# Editing a minibinder against a cyanobacterial XRE-family regulator

The target is an XRE-family transcriptional regulator from Cyanophyceae, possibly a single domain of it.

Target sequence: MNSGNIYCRLAVLMAEKDPKLSQHKLAADTGLGITTINRLFNNKFNRVDLNTVKTLCQYFGCQIGDLFVLR

Starting binder sequence: SSEEERLFLEVFRAVRNRGYSPKTALEQLYAIVEDSIATYPGGDGLPSPAENKAAMLAVMEQIRAEYPDDPELRAAYDEIRAKLEQ

Modelled complex:
Amino acid sequence: MNSGNIYCRLAVLMAEKDPKLSQHKLAADTGLGITTINRLFNNKFNRVDLNTVKTLCQYFGCQIGDLFVLR
Amino acid sequence: SSEEERLFLEVFRAVRNRGYSPKTALEQLYAIVEDSIATYPGGDGLPSPAENKAAMLAVMEQIRAEYPDDPELRAAYDEIRAKLEQ
């Protein structure tokens, strides 16, 4: 579980893009698993696949540093 | 927990930063929290529906205190609180 320095801004990016964008719709649009999205959304992850990072950055039109930050 | 509360406040701030009123930002935060509850996949380490509701209630109190003279926000607060406590 991620309780350390890396923080995922997925929830913020979803709200910025469309506050009505659901995690279920994000999973459908991206092909990513709902559990993967839920863990990133809640910052309850300890690893992430590079394909997941690429897919989300492409979906939101952002850079990796917009999705993940150090805290 | 404080982690869920921090997350929800950051979402509220993100919506506010896009120019939405406190009332609208609270309503949009609620929709996001409802989605998180509805898409809960089960499993260890993820916040449960009850934990998400508790965090939302705590965050709503912080937001209400930040805008004490906003009757539209207070009306949205009352409506959402009633829904969460059903």

All structures and binding effects here are computed, not measured, and may be mistaken.

## The binder's helices and loop

The first candidate combines R6Q in binder helix 1 with I32L in helix 2, and it is predicted to bind worse than the starting design. In the start, binder R6 lies against target R71 despite their shared positive charge, while binder I32 rests on target A15, P19 and F41. The edited complex cannot be placed with confidence, so there are no new contacts to compare. Leucine branches differently from isoleucine and may fit that nonpolar patch less well, but either edit could be responsible.

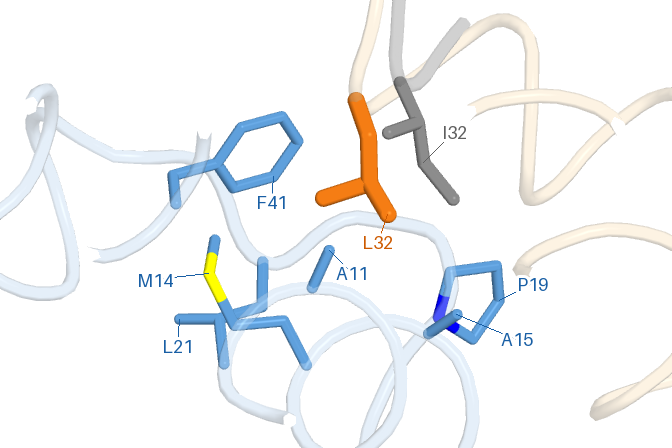
The I32L edit near target A15, P19 and F41, with the old side chain in gray, the new one in orange and target residues in blue. Throughout, dashed lines are the polar contacts of just the one model drawn; the description keeps to bonds found in a majority of the models.

A14N in helix 1, together with G45S in the loop, is expected to reduce affinity sharply. Both original residues are tiny and at the fringe of contact: binder A14 grazes target V12 and E16, and binder G45 grazes target K44. Again no reliable bound arrangement emerges. Larger side chains may crowd these spots, or the loop may need glycine's flexibility. The start remains the current lead.

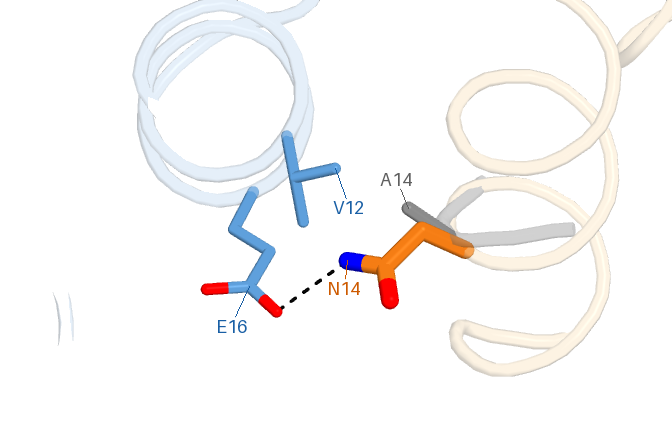
The A14N edit beside target V12 and E16.

The loop edits Y40T and D44G are favored by the calculation. Binder Y40 only brushed target N38, whereas T40 sits against it and hydrogen bonds to both target N38 and N42. Binder D44 had marginal contact with target R39, and G44 makes no lasting contact. Elsewhere, binder T39 gains contact with target N38, and binder E4 loses its salt bridge to target K44.

A short hydroxyl side chain suits the target's asparagine amides, which makes T40 a plausible source of the gain, although glycine could also help the loop settle. Both edits enter the current lead.

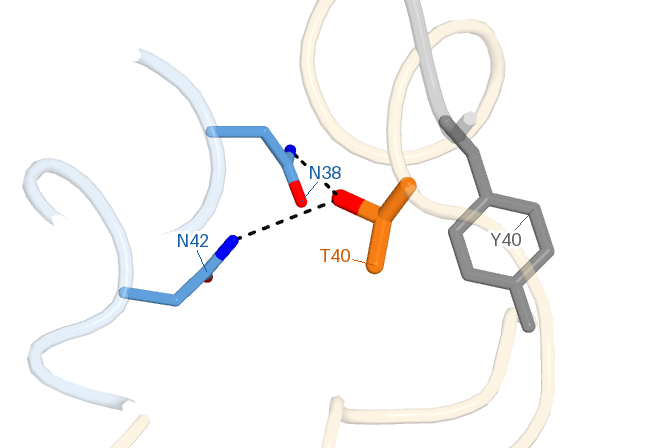
The Y40T edit with target N38 and N42.

## Around target R71, P19 and K44

With E10Q alone, the candidate is expected to be a much weaker binder. In helix 1, binder E10 hydrogen bonds to target Y7 and forms a salt bridge with target R71. Glutamine has nearly the same shape and keeps the hydrogen bond, but it has no charge for the salt bridge. Binder E3 pairs with target R71 instead, while binder R6 loses contact with that arginine and binder T39 with target N38. The inference is that a negative charge matters at position 10 specifically, and that an acid further along the helix is no substitute.

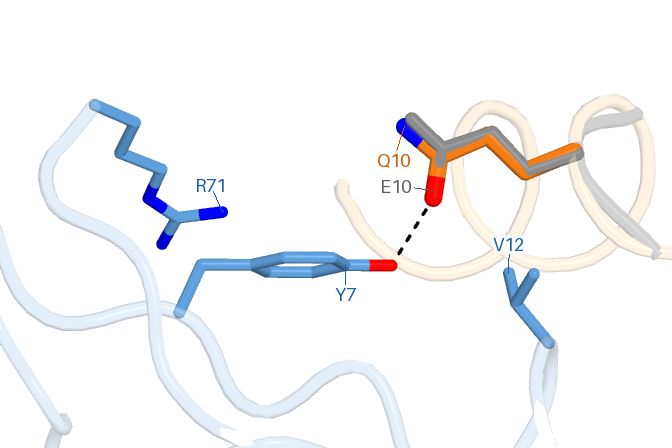
The E10Q edit among target Y7, V12 and R71.

Pairing Q28Y in helix 2 with L46M in the loop is expected to enhance affinity greatly. Binder Q28 touched target P19, and Y28 covers both P19 and K20. Binder L46 lay against target K44, and M46 reaches target N42 as well. The salt bridge from binder E3 to target K44 disappears.

An aromatic ring offers a broad face to proline and to the carbon chain of lysine, while flexible methionine can follow an uneven surface. Both edits widen the contact, and their shares of the gain cannot be separated. This candidate becomes the current lead.

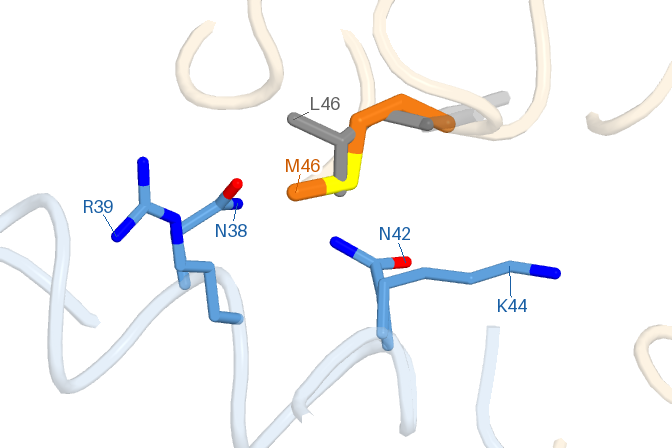
The L46M edit near target N38, R39, N42 and K44.

R6D leaves predicted binding essentially unchanged. Reversing this helix 1 charge removes the close approach of binder R6 to target R71, but D6 makes no persistent contact of its own. Binder E3 regains its salt bridge to target K44. Relief from repulsion may be offset by lost surface contact, or position 6 may simply matter little. The current lead keeps R6.

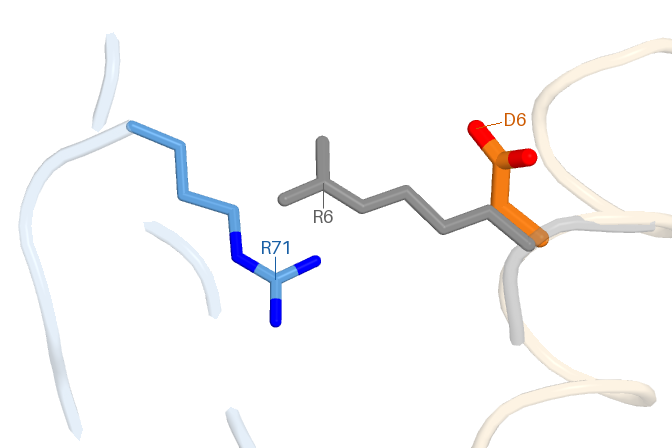
The R6D edit and target R71.

Two helix 2 edits, I32V and D35F, are strongly disfavored by the calculation. In the current lead, binder I32 contacts target F41, and binder D35 lies against target S22 while hydrogen bonding to the backbone of target Q23. The candidate's binding mode is too uncertain to read. Valine shortens a nonpolar contact, and phenylalanine puts a bulky ring where a carboxylate accepted a hydrogen bond, so either could be costly.

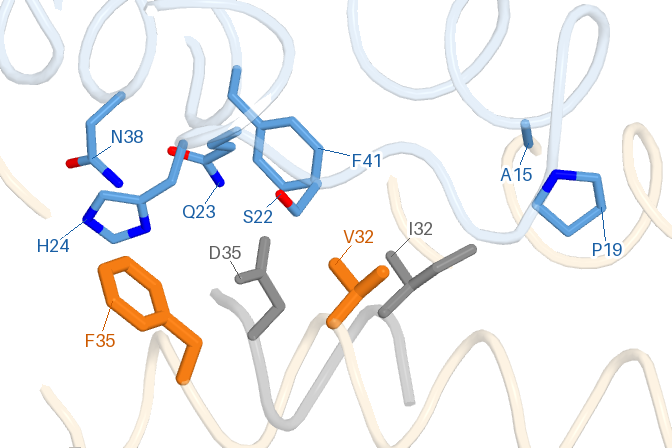
The D35F and I32V edits, with target P19, S22, Q23 and F41 among the residues drawn.

## Helix 1 along target F41 and P19

The candidate carrying L7M and V15P is predicted to bind worse. Binder M7 touches target A11 and F41 just as L7 did. Binder V15 rested on target P19, but P15 loses that contact, and binder R18 no longer lies against target E16 and P19. Proline lacks the backbone NH that a helix uses for hydrogen bonding, so local distortion is a reasonable explanation, though the methionine is not tested separately.

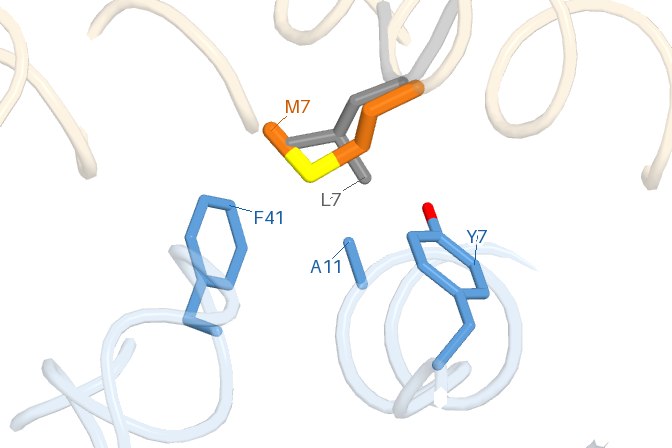
The L7M edit beside target Y7, A11 and F41.

L7K, on its own, is expected to give a stronger binder. Binder K7 keeps the leucine's contacts with target A11 and F41, and adds hydrogen bonds to the backbone of target F41 and to target N42. The hydrogen bond from binder E10 to target Y7 is lost. Lysine seems to serve both needs of this site, with its carbon chain along the nonpolar surface and its amino group reaching the polar atoms beyond. K7 joins the current lead.

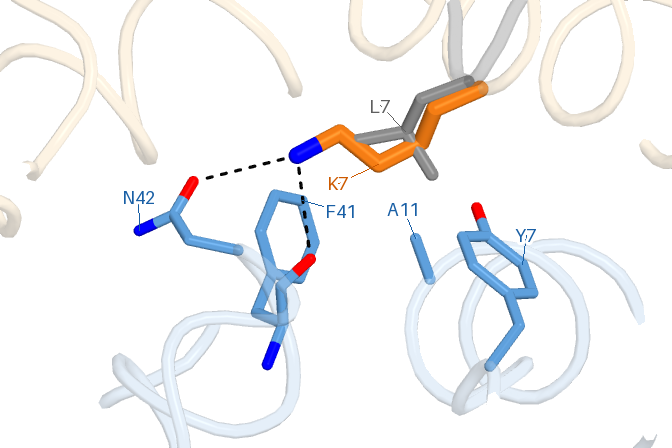
The L7K edit with target Y7, A11, F41 and N42.

The reversal K7L, accompanied by Y28R, is disfavored by the calculation. Binder L7 retains only target A11, giving up the contact with F41 and the lysine's hydrogen bonds. Binder R28 still touches target P19 but leaves K20, and it hydrogen bonds to the backbone of target A15 and E16. Meanwhile, binder R18 loses its bonds to the backbone of target E16 and K17, and binder V15 leaves target P19. Binder E10 recovers target Y7, and binder A14 meets target E16.

The previous candidate suggests that removing lysine accounts for at least part of the decline. The new arginine may merely displace binder R18 from the same stretch of backbone.

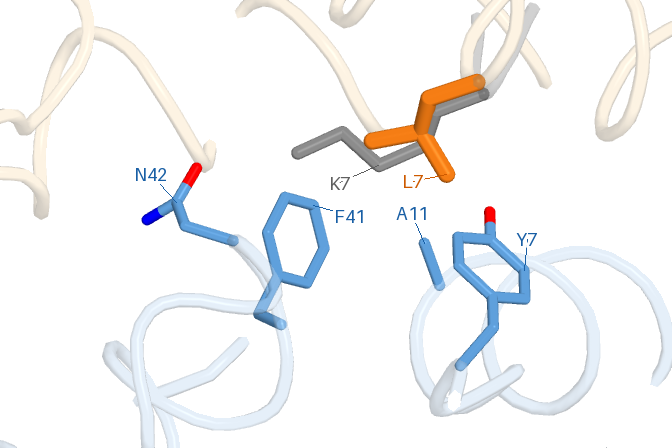
The K7L edit near target Y7, A11, F41 and N42.

V15I makes no appreciable difference to predicted affinity. Binder I15 rests on target P19 as valine does, and the extra carbon finds no new partner. Either branched, nonpolar side chain appears adequate, and V15 stays.

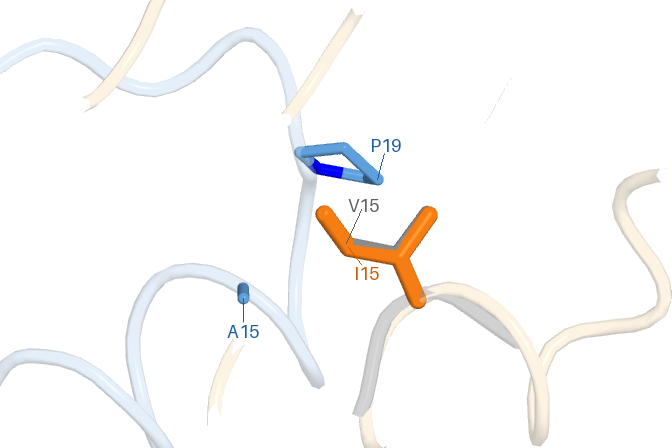
The V15I edit next to target A15 and P19.

## The target's N42 and E16 regions

E3D in helix 1 plus P47T in the loop is predicted to bind far worse. Binder E3 only skimmed target Y7 and N43, and D3 has no stable contact. Binder T47 touches target N42 much as proline did.

The larger changes are nearby. Binder T40 loses its hydrogen bonds to target N38 and N42, and binder M46 loses contact with N42. A new hydrogen bond from binder S36 to target N42, and contact between binder I32 and target F41, evidently do not compensate. Proline's rigid ring may hold the loop in shape for its neighbors, although a role for E3D cannot be excluded.

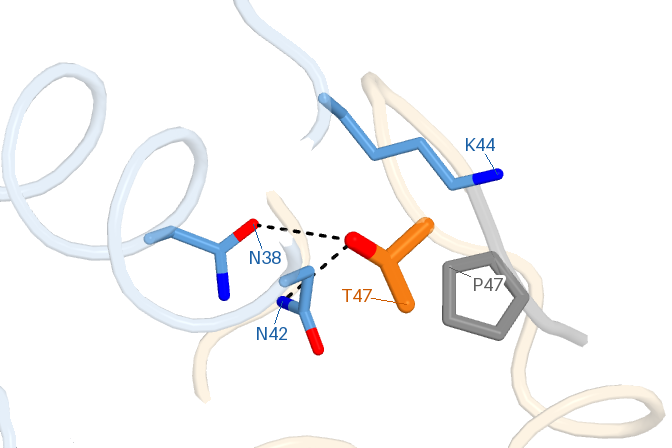
The P47T edit near target N38, N42 and K44.

For R18L in helix 1, the calculation shows no real preference. Binder L18 keeps the arginine's contacts with target E16 and P19 but cannot make its hydrogen bonds to the backbone of target E16 and K17. Those bonds may be worth little because water can supply them too, or leucine's nonpolar contact may make up for them. R18 is retained.

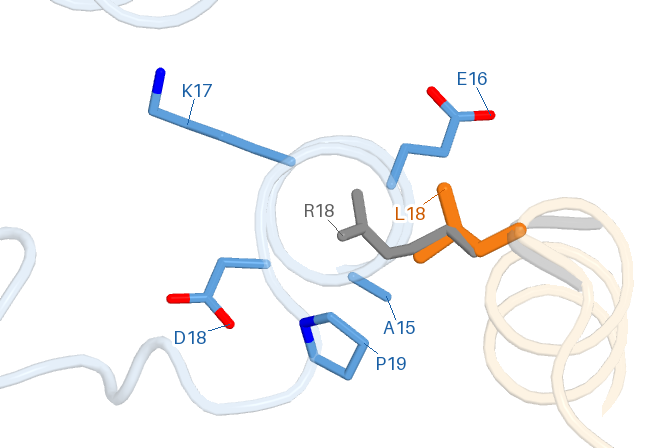
The R18L edit along target A15 through P19.

Introducing the aromatic residues E10Y and I32W is expected to reduce affinity severely. In the current lead, binder E10 holds the salt bridge to target R71, while binder I32 is only lightly in touch with target A15, P19 and F41. No dependable complex is obtained for the candidate. Losing the charge at position 10 could be enough, given E10Q, and tryptophan may also be too large for the gap beside helix 2.

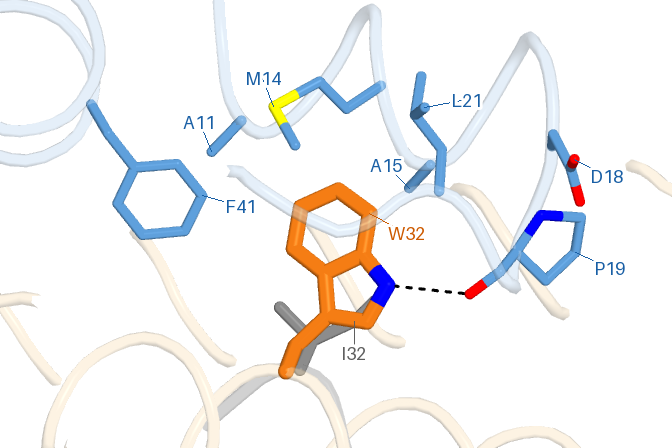
The I32W edit, with target A15, P19, L21 and F41 among the residues drawn.

A14R in helix 1 with S36Q in helix 2 yields what is expected to be a far weaker binder. Binder A14 sat against target A15. The arginine instead contacts target V12 and forms a salt bridge with target E16, but it also approaches the like-charged target R9. Binder Q36 keeps the serine's contact with target F41 and adds hydrogen bonds to target Q23 and N42.

Elsewhere, binder E3 pairs with target R71 and binder E10 touches target V12, while binder R6 leaves target R71 and binder R18 loses its bond to the backbone of target K17. These contacts do not readily explain so large a drop. As with A14N, a bigger residue at position 14 may disturb how helix 1 sits, but neither edit at that position is isolated.

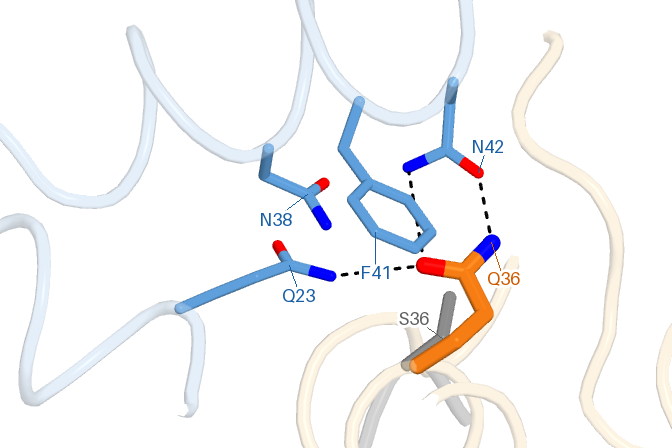
The S36Q edit among target Q23, N38, F41 and N42.

## The target's A11 and Q23 regions

The neighboring helix 1 edits E10A and V11L are heavily disfavored by the calculation. Binder A10 gives up the salt bridge to target R71 and finds no other partner, while binder L11 contacts target A11 as valine did. Binder K7 loses its bond to the backbone of target F41, binder R6 leaves target R71, and binder T39 leaves target N38. Binder Y20 gains contact with target P19. The missing acid fits the earlier results at position 10, so the effect of leucine itself remains unclear.

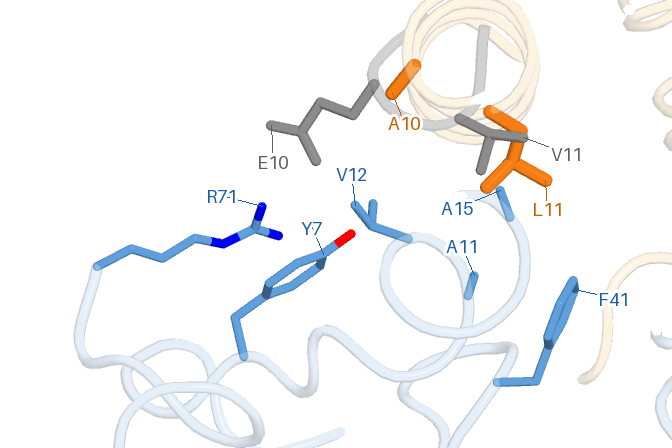
The V11L and E10A edits near target Y7, A11, F41 and R71.

With E3Y in helix 1 and T39L in helix 2, the design is predicted to bind worse. Binder Y3 makes fuller contact with target Y7 and N43 than glutamate did. Binder L39 keeps the threonine's contacts with target Q23, H24 and I34 but loses N38, which binder M46 now touches. Binder D35 loses both its contact with target S22 and its hydrogen bond to the backbone of target Q23. The larger leucine, one helical turn from D35, may push this part of helix 2 away, though the tyrosine could also contribute.

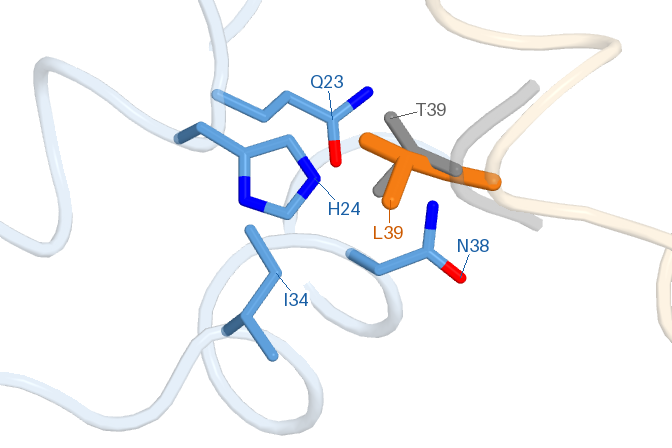
The T39L edit with target Q23, H24, I34 and N38.

E10I combined with I32K is expected to lower affinity substantially. Binder I10 trades the salt bridge to target R71 for contact with target V12. Binder K32 replaces isoleucine's light contacts with target A15, P19 and F41 by a hydrogen bond to the backbone of target L21. Binder E3 again pairs with target R71, as binder R6 leaves it and binder R18 loses its bond to the backbone of target K17. The lost acid is a likely cause, and placing a charge by a nonpolar patch may add to the cost.

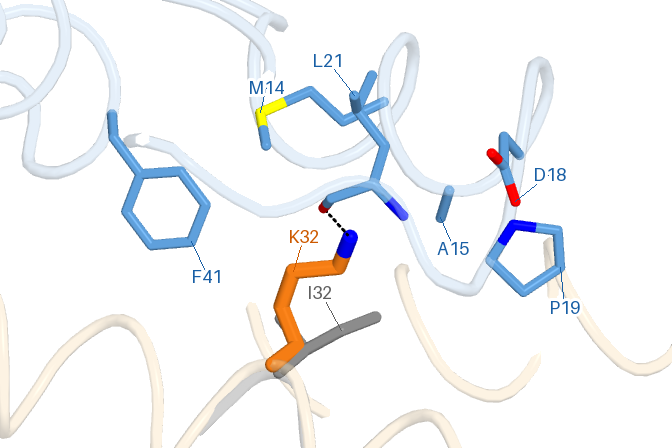
The I32K edit, with target A15, P19, L21 and F41 among the residues drawn.

## The complete interface

The best design overall is the L7K candidate, which also carries Y40T, D44G, Q28Y and L46M. It is predicted to bind far better than the start, and its interface is modelled with confidence.

Final binder sequence: SSEEERKFLEVFRAVRNRGYSPKTALEYLYAIVEDSIATTPGGGGMPSPAENKAAMLAVMEQIRAEYPDDPELRAAYDEIRAKLEQ

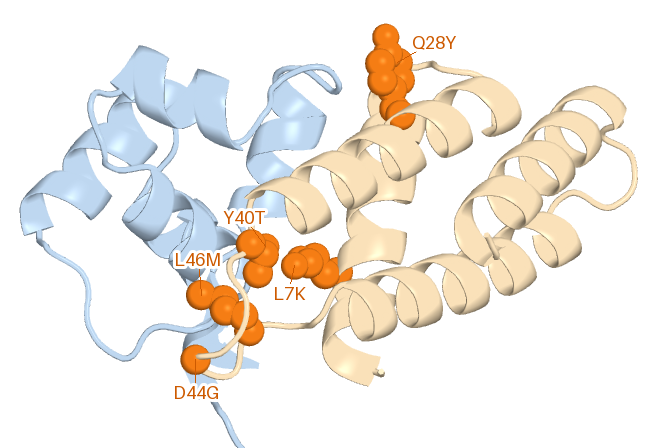
The whole final complex, with the target in pale blue, the binder in pale orange and the side chains that differ from the start as orange spheres.

The clearest preferences in the predictions are in binder helix 1, where single edits isolate them. They favor glutamate at position 10, paired with target R71, and lysine at position 7, lying across target A11 and F41 and hydrogen bonding to the F41 backbone and N42. Position 15 accepts valine or isoleucine against target P19, and positions 6 and 18 tolerate the replacements tried alone.

The remaining preferences rest on paired edits and are less certain. In helix 2, the predictions favor aromatic Y28 over target P19 and K20, nonpolar I32, D35 at the backbone of target Q23, and compact T39 by target Q23, H24, I34 and N38. In the loop, they favor the hydroxyl of T40 between target N38 and N42, flexible M46 along target R39, N42 and K44, glycines at 44 and 45, and proline at 47.

Above all, the predictions argue against removing the charge at binder position 10. They also caution against proline at 15, larger side chains at 14, 36 or 39, and replacing I32 or D35. Additional hydrogen bonds or salt bridges do not by themselves improve predicted binding, and the favored edits add contact while leaving the glutamate's pairing with target R71 intact.